Minibinder mutations against the Gnk2-homologous domain of cysteine-rich repeat secretory protein 55

The target is the Gnk2-homologous domain of Arabidopsis thaliana cysteine-rich repeat secretory protein 55.

Target sequence: DSIWQLCNTNSNISASSQVSKNIDSLLATLVSKTPSKGFKTTTSSSYNNKEKVYGLAQCRGDISNTDCSTCIQDAAKKIREVCQNQSDSRILYDFCFLRYSQENF

Starting minibinder, 77 residues: QPPGALFTEVFKKLVRKAKRNAPNISPEIFDQMVTVYFDLLRNYADALEEMTPEEARDFFIRRARELGFDELVRLLQ

Co-folded model of the target and the binder:
């Protein structure tokens, strides 16, 4: 279960928007790439570098790559369930943290 | 028991305290809480294991103050 989640209500988007699709792509990358080093930042955008989103995932340094992978997968699924209509969102688990935004951070 | 489980429970109580004191928590406060959480687990894990829950709570708040998170400190009082 997550410890804490925050969907920034000043960042509302439609679930069908290109930004929302770019968030889904970004989350797939974070799920795939975070476990190897326990930390990953990435971006996702449409053509011409439009609708750009920035993302970060971080795992605790004292857990296995498998536990990191499981945590990030759970976080990515949950953040889209609860923050589907926000482009600036965070979720924190015991073992990992996940965030995305349209603003560079 | 997972590593740092005692401290994670202390942290959850601090999250509940902050939410009670500020129902509309800003994203900045959220990010500051996360920053202190990971900072302490990365840099002070062994010390945290020897603390009582009260000591760990006070340590979290002191670290938040050292990092300049003054509004967060107020919310945790």

All structures here are predicted, and every change in binding is a computer model's assessment rather than a measurement.

The first mutant is P3D/M33Y. The binder's loop residue P3 makes a backbone hydrogen bond to target R60 and rests against D62, while M33, in helix 2, contacts target W4. The mutant scores far below the starting design, which remains the incumbent. The binder docks differently, with D3 grazing target K37 and Y33 hydrogen-bonding to target Q58. Either mutation could be responsible.

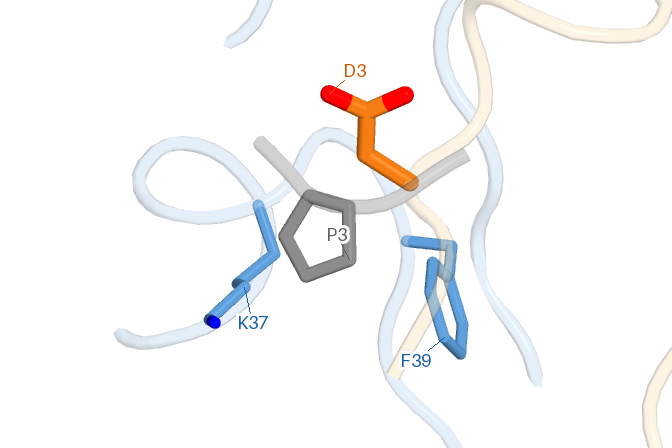
P3D near target K37 and F39, with the old binder overlaid on the new pose (old side chain gray, new one orange, target residues blue). These views use one predicted model apiece and draw its polar contacts as dashes; the text counts only contacts that most of the models share.

I25P changes a binder residue that touches target W4 from the loop between helices 1 and 2. It scores above the starting design and becomes the incumbent. P25 also touches W4, so the contacts do not explain the gain. Proline may stiffen the loop in a useful shape.

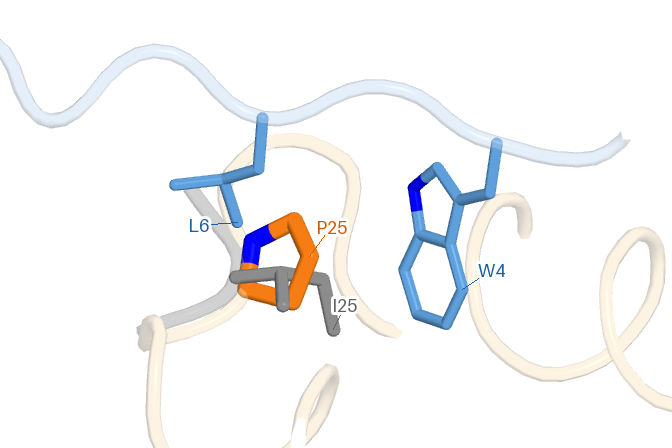
I25P beside target W4 and L6.

In P2K/F30L, the original loop proline contacts target F95, and the helix 2 phenylalanine spans target W4, Q5, L6, R90, I91, L92 and F97. The mutant is expected to be a weaker binder than the incumbent. K2 still reaches F95, but L30 misses Q5, I91 and F97, and binder M33 leaves W4. Thinner packing may contribute, as may the loss of a rigid proline.

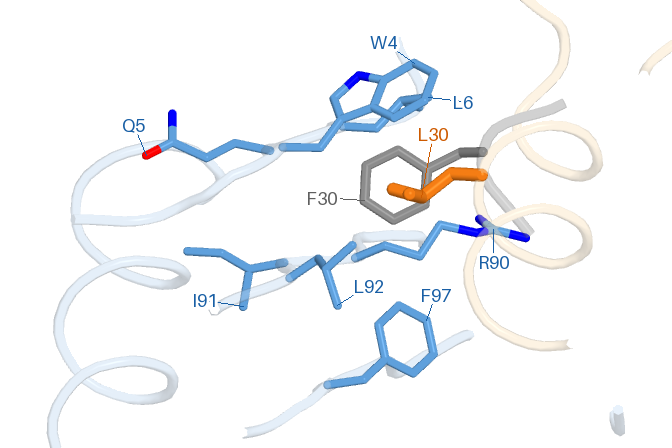
F30L among target W4, Q5, L6, R90, I91, L92 and F97.

P3R/A18V replaces the proline whose backbone bonds to target R60 and a helix 1 alanine with no lasting target contact. This pair scores above the incumbent, and both mutations are carried forward. R3 keeps the backbone bond, while V18 now reaches target W4. Extra hydrophobic contact with the indole ring is a plausible reason, though this mutant alone cannot separate the two changes.

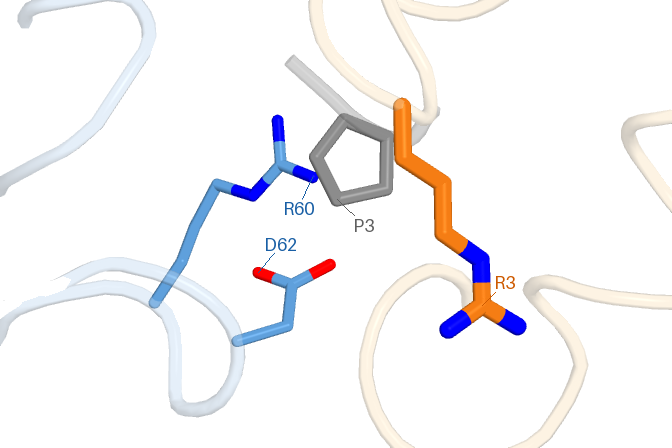
P3R beside target R60 and D62.

V15I/D31W alters a helix 1 valine lying against target W4 and a helix 2 aspartate that forms salt bridges with target R90 and R99. It scores far below the incumbent. The model cannot place the binder reliably, so there are no new contacts to interpret. Swapping the arginines' negative partner for a bulky ring is a likely cost, but the larger residue at 15 could also interfere.

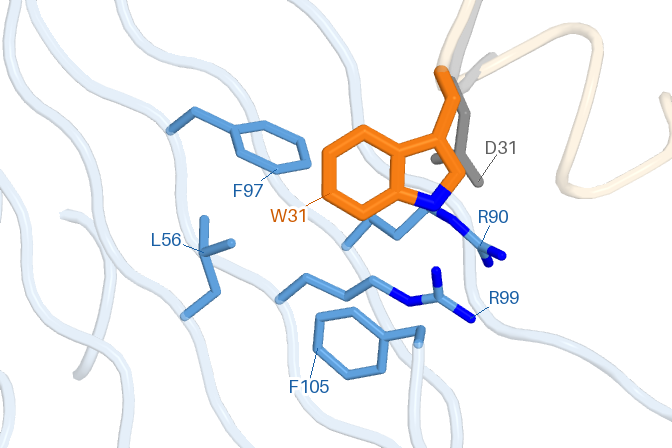
D31W with target L56, R90, F97, R99 and F105.

V34A trims a helix 2 side chain that sits against target L92 and F97. The result is expected to be a weaker binder. A34 retains only F97, while binder F30 picks up target I91. With the surrounding residues unchanged, removing two methyl groups probably leaves this hydrophobic patch less well filled.

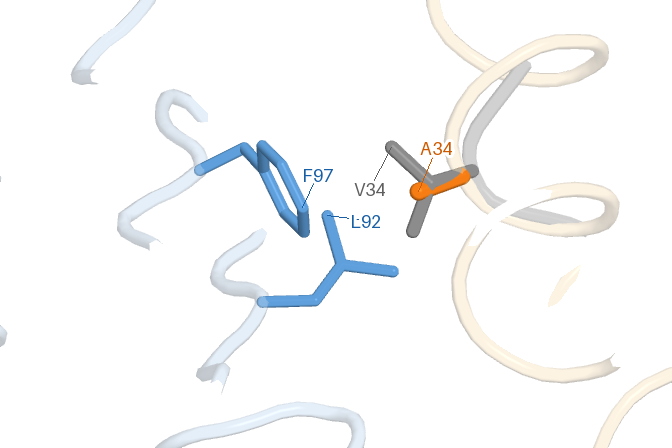
V34A beside target L92 and F97.

F11V replaces the helix 1 ring that bridges target I3 and L92. The mutant scores below the incumbent. V11 only brushes I3, and the binder's N-terminal loop loses its contact with target F95 and its backbone bond to R60. Binder T8, F30 and Y37 gain contacts, but these apparently cannot make up for the missing reach of phenylalanine.

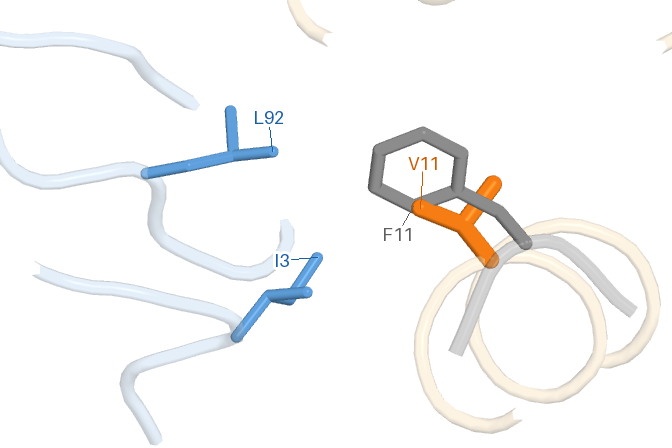
F11V beside target I3 and L92.

F11S/K19L changes the same bridging ring, along with a helix 1 lysine that lies against target W4. A much weaker binder is expected. S11 touches target I3 but not L92, and L19 stays on W4. Binder V18 loses W4, and binder K12 loses its salt bridge to target D94. As with valine, a small residue at 11 probably underfills the site, although K19L may share the blame.

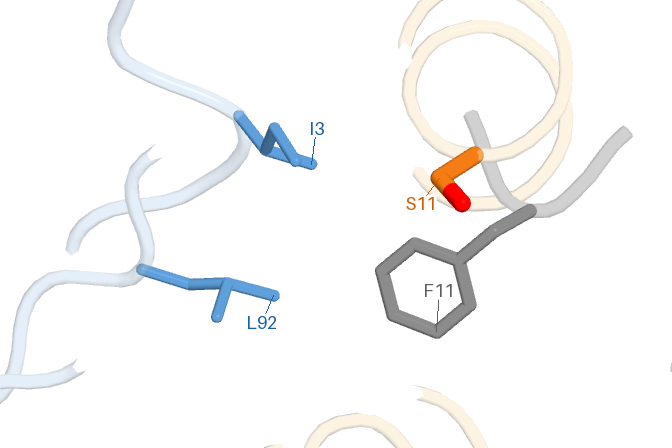
F11S beside target I3 and L92.

R3P restores the original proline where the binder's arginine makes a backbone bond to target R60. It scores about level with the incumbent, which keeps R3. Proline makes the same bond and adds contact with target D62. Since the two residues are nearly interchangeable here, the earlier gain from P3R/A18V most likely comes from V18.

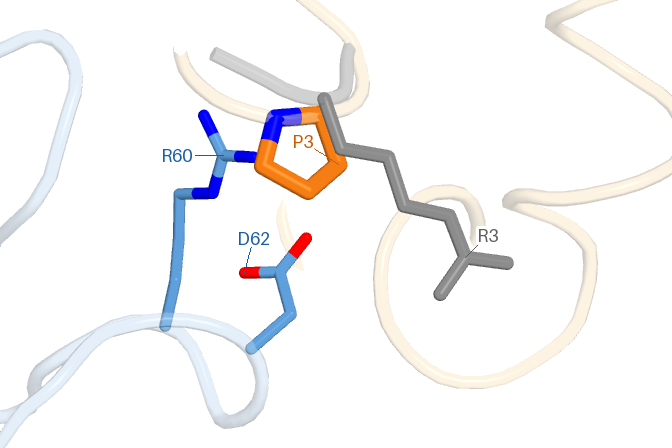
R3P beside target R60 and D62.

F30V/V34A/A45L changes helix 2 in three places. F30 covers target W4, Q5, L6, R90, L92 and F97, V34 shares the last two, and A45 has no consistent partner. The mutant scores above the incumbent and replaces it. V30 keeps W4, L6 and R90, A34 keeps F97, and L45 reaches target D62. In the binder's loop, P2 gains target I63, R3 moves its backbone bond from target R60 to D62, and G4 bonds there too. Binder K12 loses its salt bridge. Because V34A alone is unfavorable, the gain presumably comes from the other mutations or the combination, perhaps through closer seating around D62.

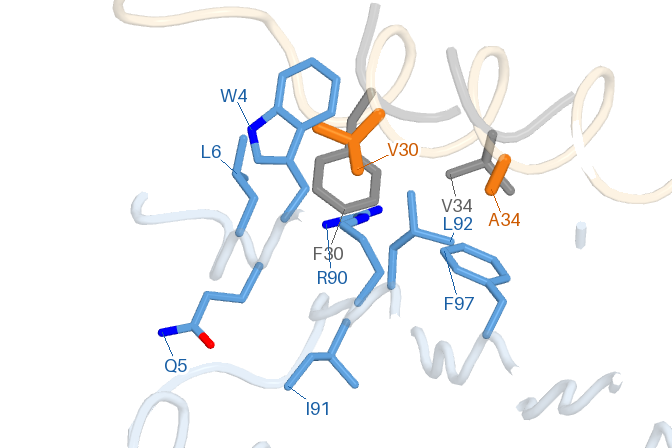
F30V and V34A among target W4, Q5, L6, R90, I91, L92 and F97.

P25W/V30L/M33W enlarges three binder residues around target W4. P25 skims W4 and L6, V30 contacts both as well as R90, and M33 rests on W4. The mutant scores far below the new incumbent. W25 finds no stable partner, L30 keeps only W4, and W33 turns to target L92, while binder F11 loses both target I3 and L92. The combined bulk may wedge the surfaces apart.

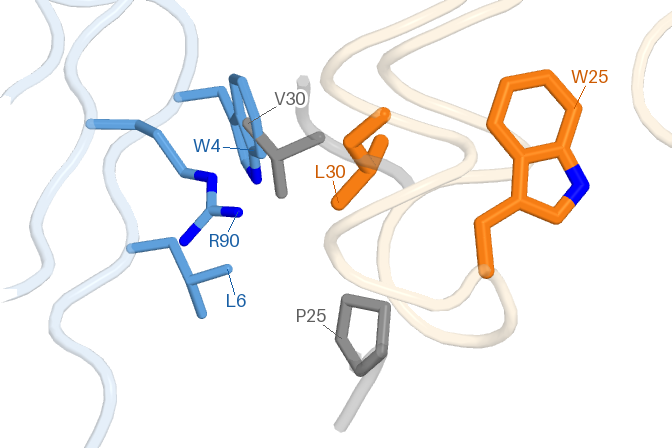
V30L and P25W near target W4, L6 and R90.

F38H changes a helix 2 ring nestled among target Q58, C59, R60, L92, F95, C96 and F97. This mutant is expected to be a much weaker binder. H38 loses the hydrophobic L92, F95 and F97, and the binder's loop gives up its bonds to target D62. The smaller, more polar imidazole seems a poor match for the nonpolar side of this site.

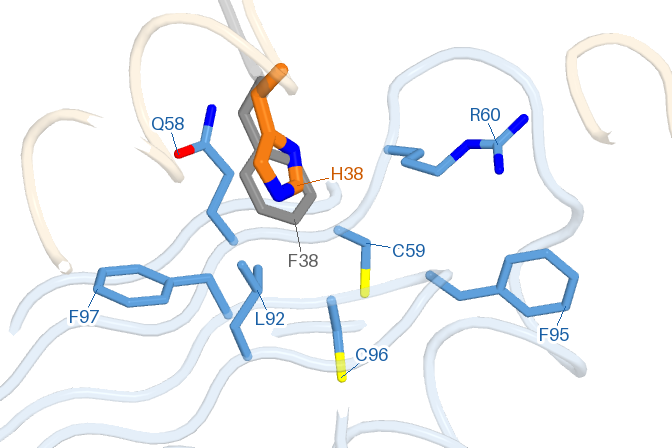
F38H among target Q58, C59, R60, L92, F95, C96 and F97.

T8I/D31V removes two polar groups from the binder. T8, in helix 1, hydrogen-bonds to target R60 and touches D94, while D31 pairs with target R90 and R99. The mutant scores below the incumbent. I8 makes only glancing contacts, and V31 touches both arginines without balancing their charge. The lost hydrogen bond and salt bridges probably matter, in unknown proportions.

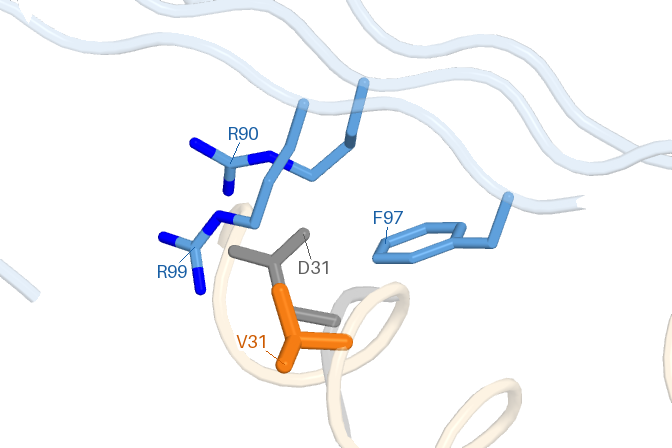
D31V beside target R90, F97 and R99.

In P2K/K19T, the outgoing proline contacts target I63 and F95, and the outgoing lysine lies along target W4 and bonds to the backbone of I3. A weaker binder is expected. K2 has no persistent contact, and T19 loses the bond and scarcely reaches W4. Threonine is probably too short, and a flexible, charged residue at 2 may suit the nonpolar patch poorly.

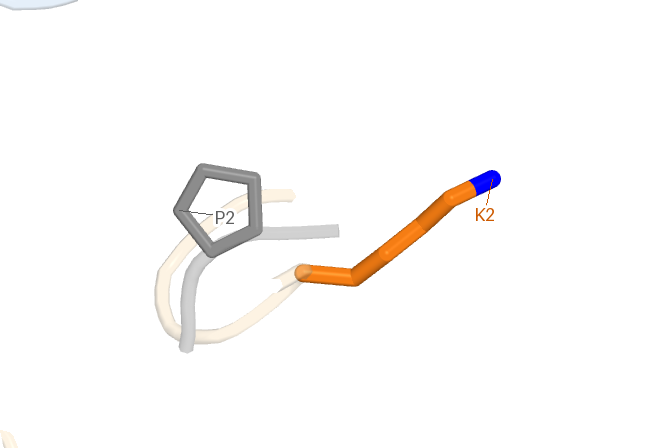
P2K with the old binder overlaid on the new pose and no target residue near enough to draw.

V18K puts a charge where the binder's valine meets target W4. It scores far below the incumbent. K18 hardly contacts the ring, and the binder's N-terminal loop loses contacts with target D62, I63 and F95. This supports the inference that position 18 needs a compact hydrophobic side chain able to reach W4.

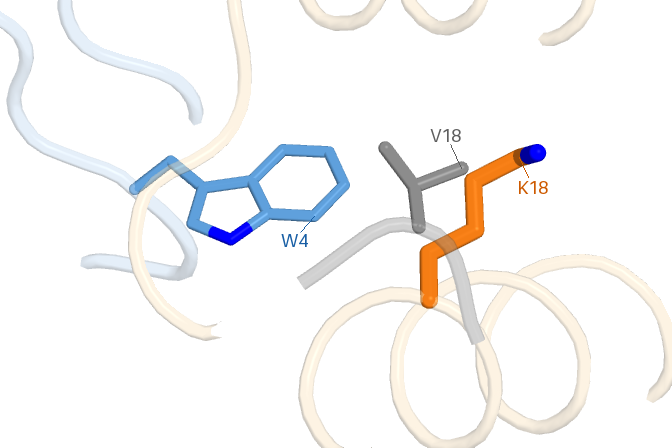
V18K beside target W4.

K19F/S26L/D31Y replaces the lysine at target I3 and W4, a loop serine that grazes target L6, and the aspartate paired with target R90 and R99. The mutant is expected to be a far weaker binder, and its placement on the target is uncertain. The resemblance to V15I/D31W suggests that an aromatic residue at 31 is poorly tolerated, though neither mutant isolates that change.

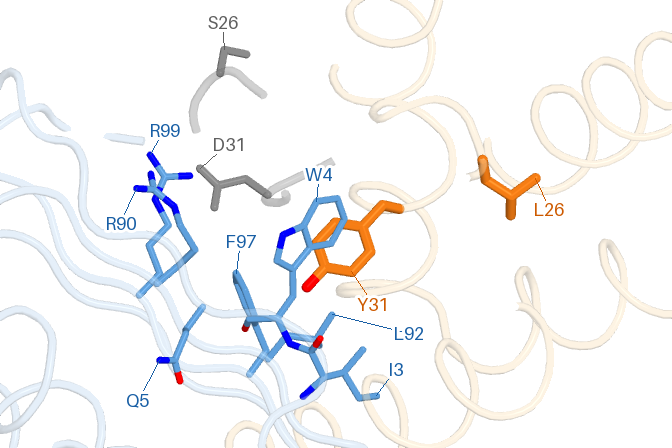
D31Y and S26L, with the mutant overlaid on the earlier design's pose, near target I3, W4, Q5, R90, L92, F97 and R99.

R3K/P25Y changes two binder loops, where R3 bonds through its backbone to target D62 and P25 lightly touches target W4 and L6. It scores far below the incumbent. Y25 lies against both residues and hydrogen-bonds to W4, but K3 switches to target R60, and binder G4 and K19 lose their hydrogen bonds. Proline's effect on loop shape may be worth more than added contact at 25.

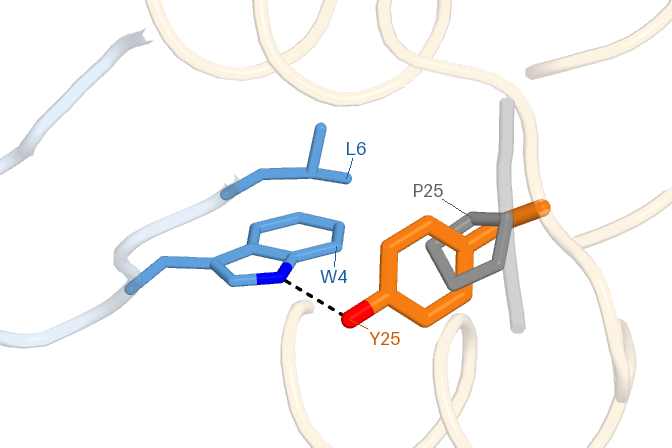
P25Y beside target W4 and L6.

R3K/F38N/R42D combines the same change next to target D62 with two in helix 2. F38 fills the site between target R60 and F97, and R42 bonds to the backbone of target G38 and C59. The mutant scores below the incumbent. K3 again bonds to R60, N38 only skims target Q58, L92 and F97, and D42 bonds to the backbone of target G61. Losing the ring is a likely cost, though the contacts do not explain why the drop is smaller than with F38H.

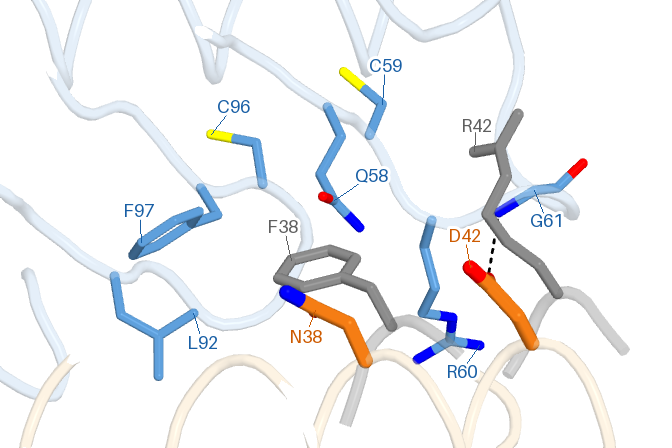
F38N and R42D among target Q58, C59, R60, G61, L92, C96 and F97.

The best design overall is the incumbent established by F30V/V34A/A45L. It carries P3R/A18V/I25P/F30V/V34A/A45L, scores far above the starting design, and has a confidently predicted interface.

Final sequence: QPRGALFTEVFKKLVRKVKRNAPNPSPEIVDQMATVYFDLLRNYLDALEEMTPEEARDFFIRRARELGFDELVRLLQ

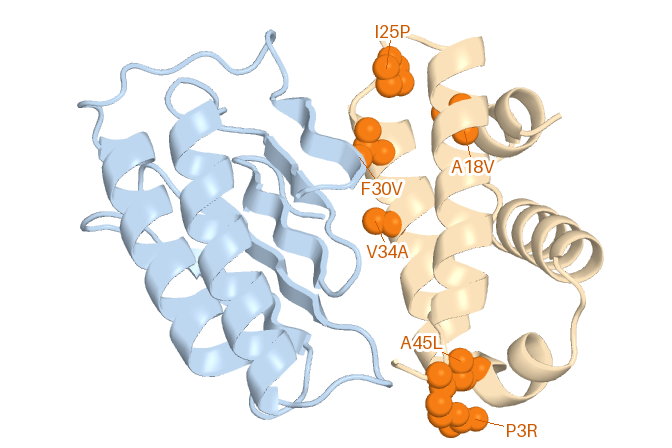
The final complex, with the target in pale blue, the binder in pale orange, and side chains that differ from the start as orange spheres.

The predictions favor a binder that covers two hydrophobic areas of this target. Around target I3 and W4, they favor phenylalanine at binder position 11, reaching across to target L92, and moderately sized nonpolar residues at 15, 18, 30 and 33, with the clearest evidence for F11 and V18. Around target L92, F95 and F97, they strongly favor phenylalanine at 38. Alanine at 34 is favored only in the company of V30 and L45. Proline suits the loop at 25, and position 3 accepts proline or arginine.

The favored polar contacts, supported only by combined mutations, are binder D31 with target R90 and R99, binder T8 with target R60, and the long K19 and R42 side chains with the target backbone. Binder L45 and the N-terminal loop meet target D62, with binder P2 against target I63 and F95. The predictions argue against small or polar residues at 11 and 38, lysine at 18, and combinations that remove the acid at 31, put lysine at 2, or place large aromatic residues at 25 or 33.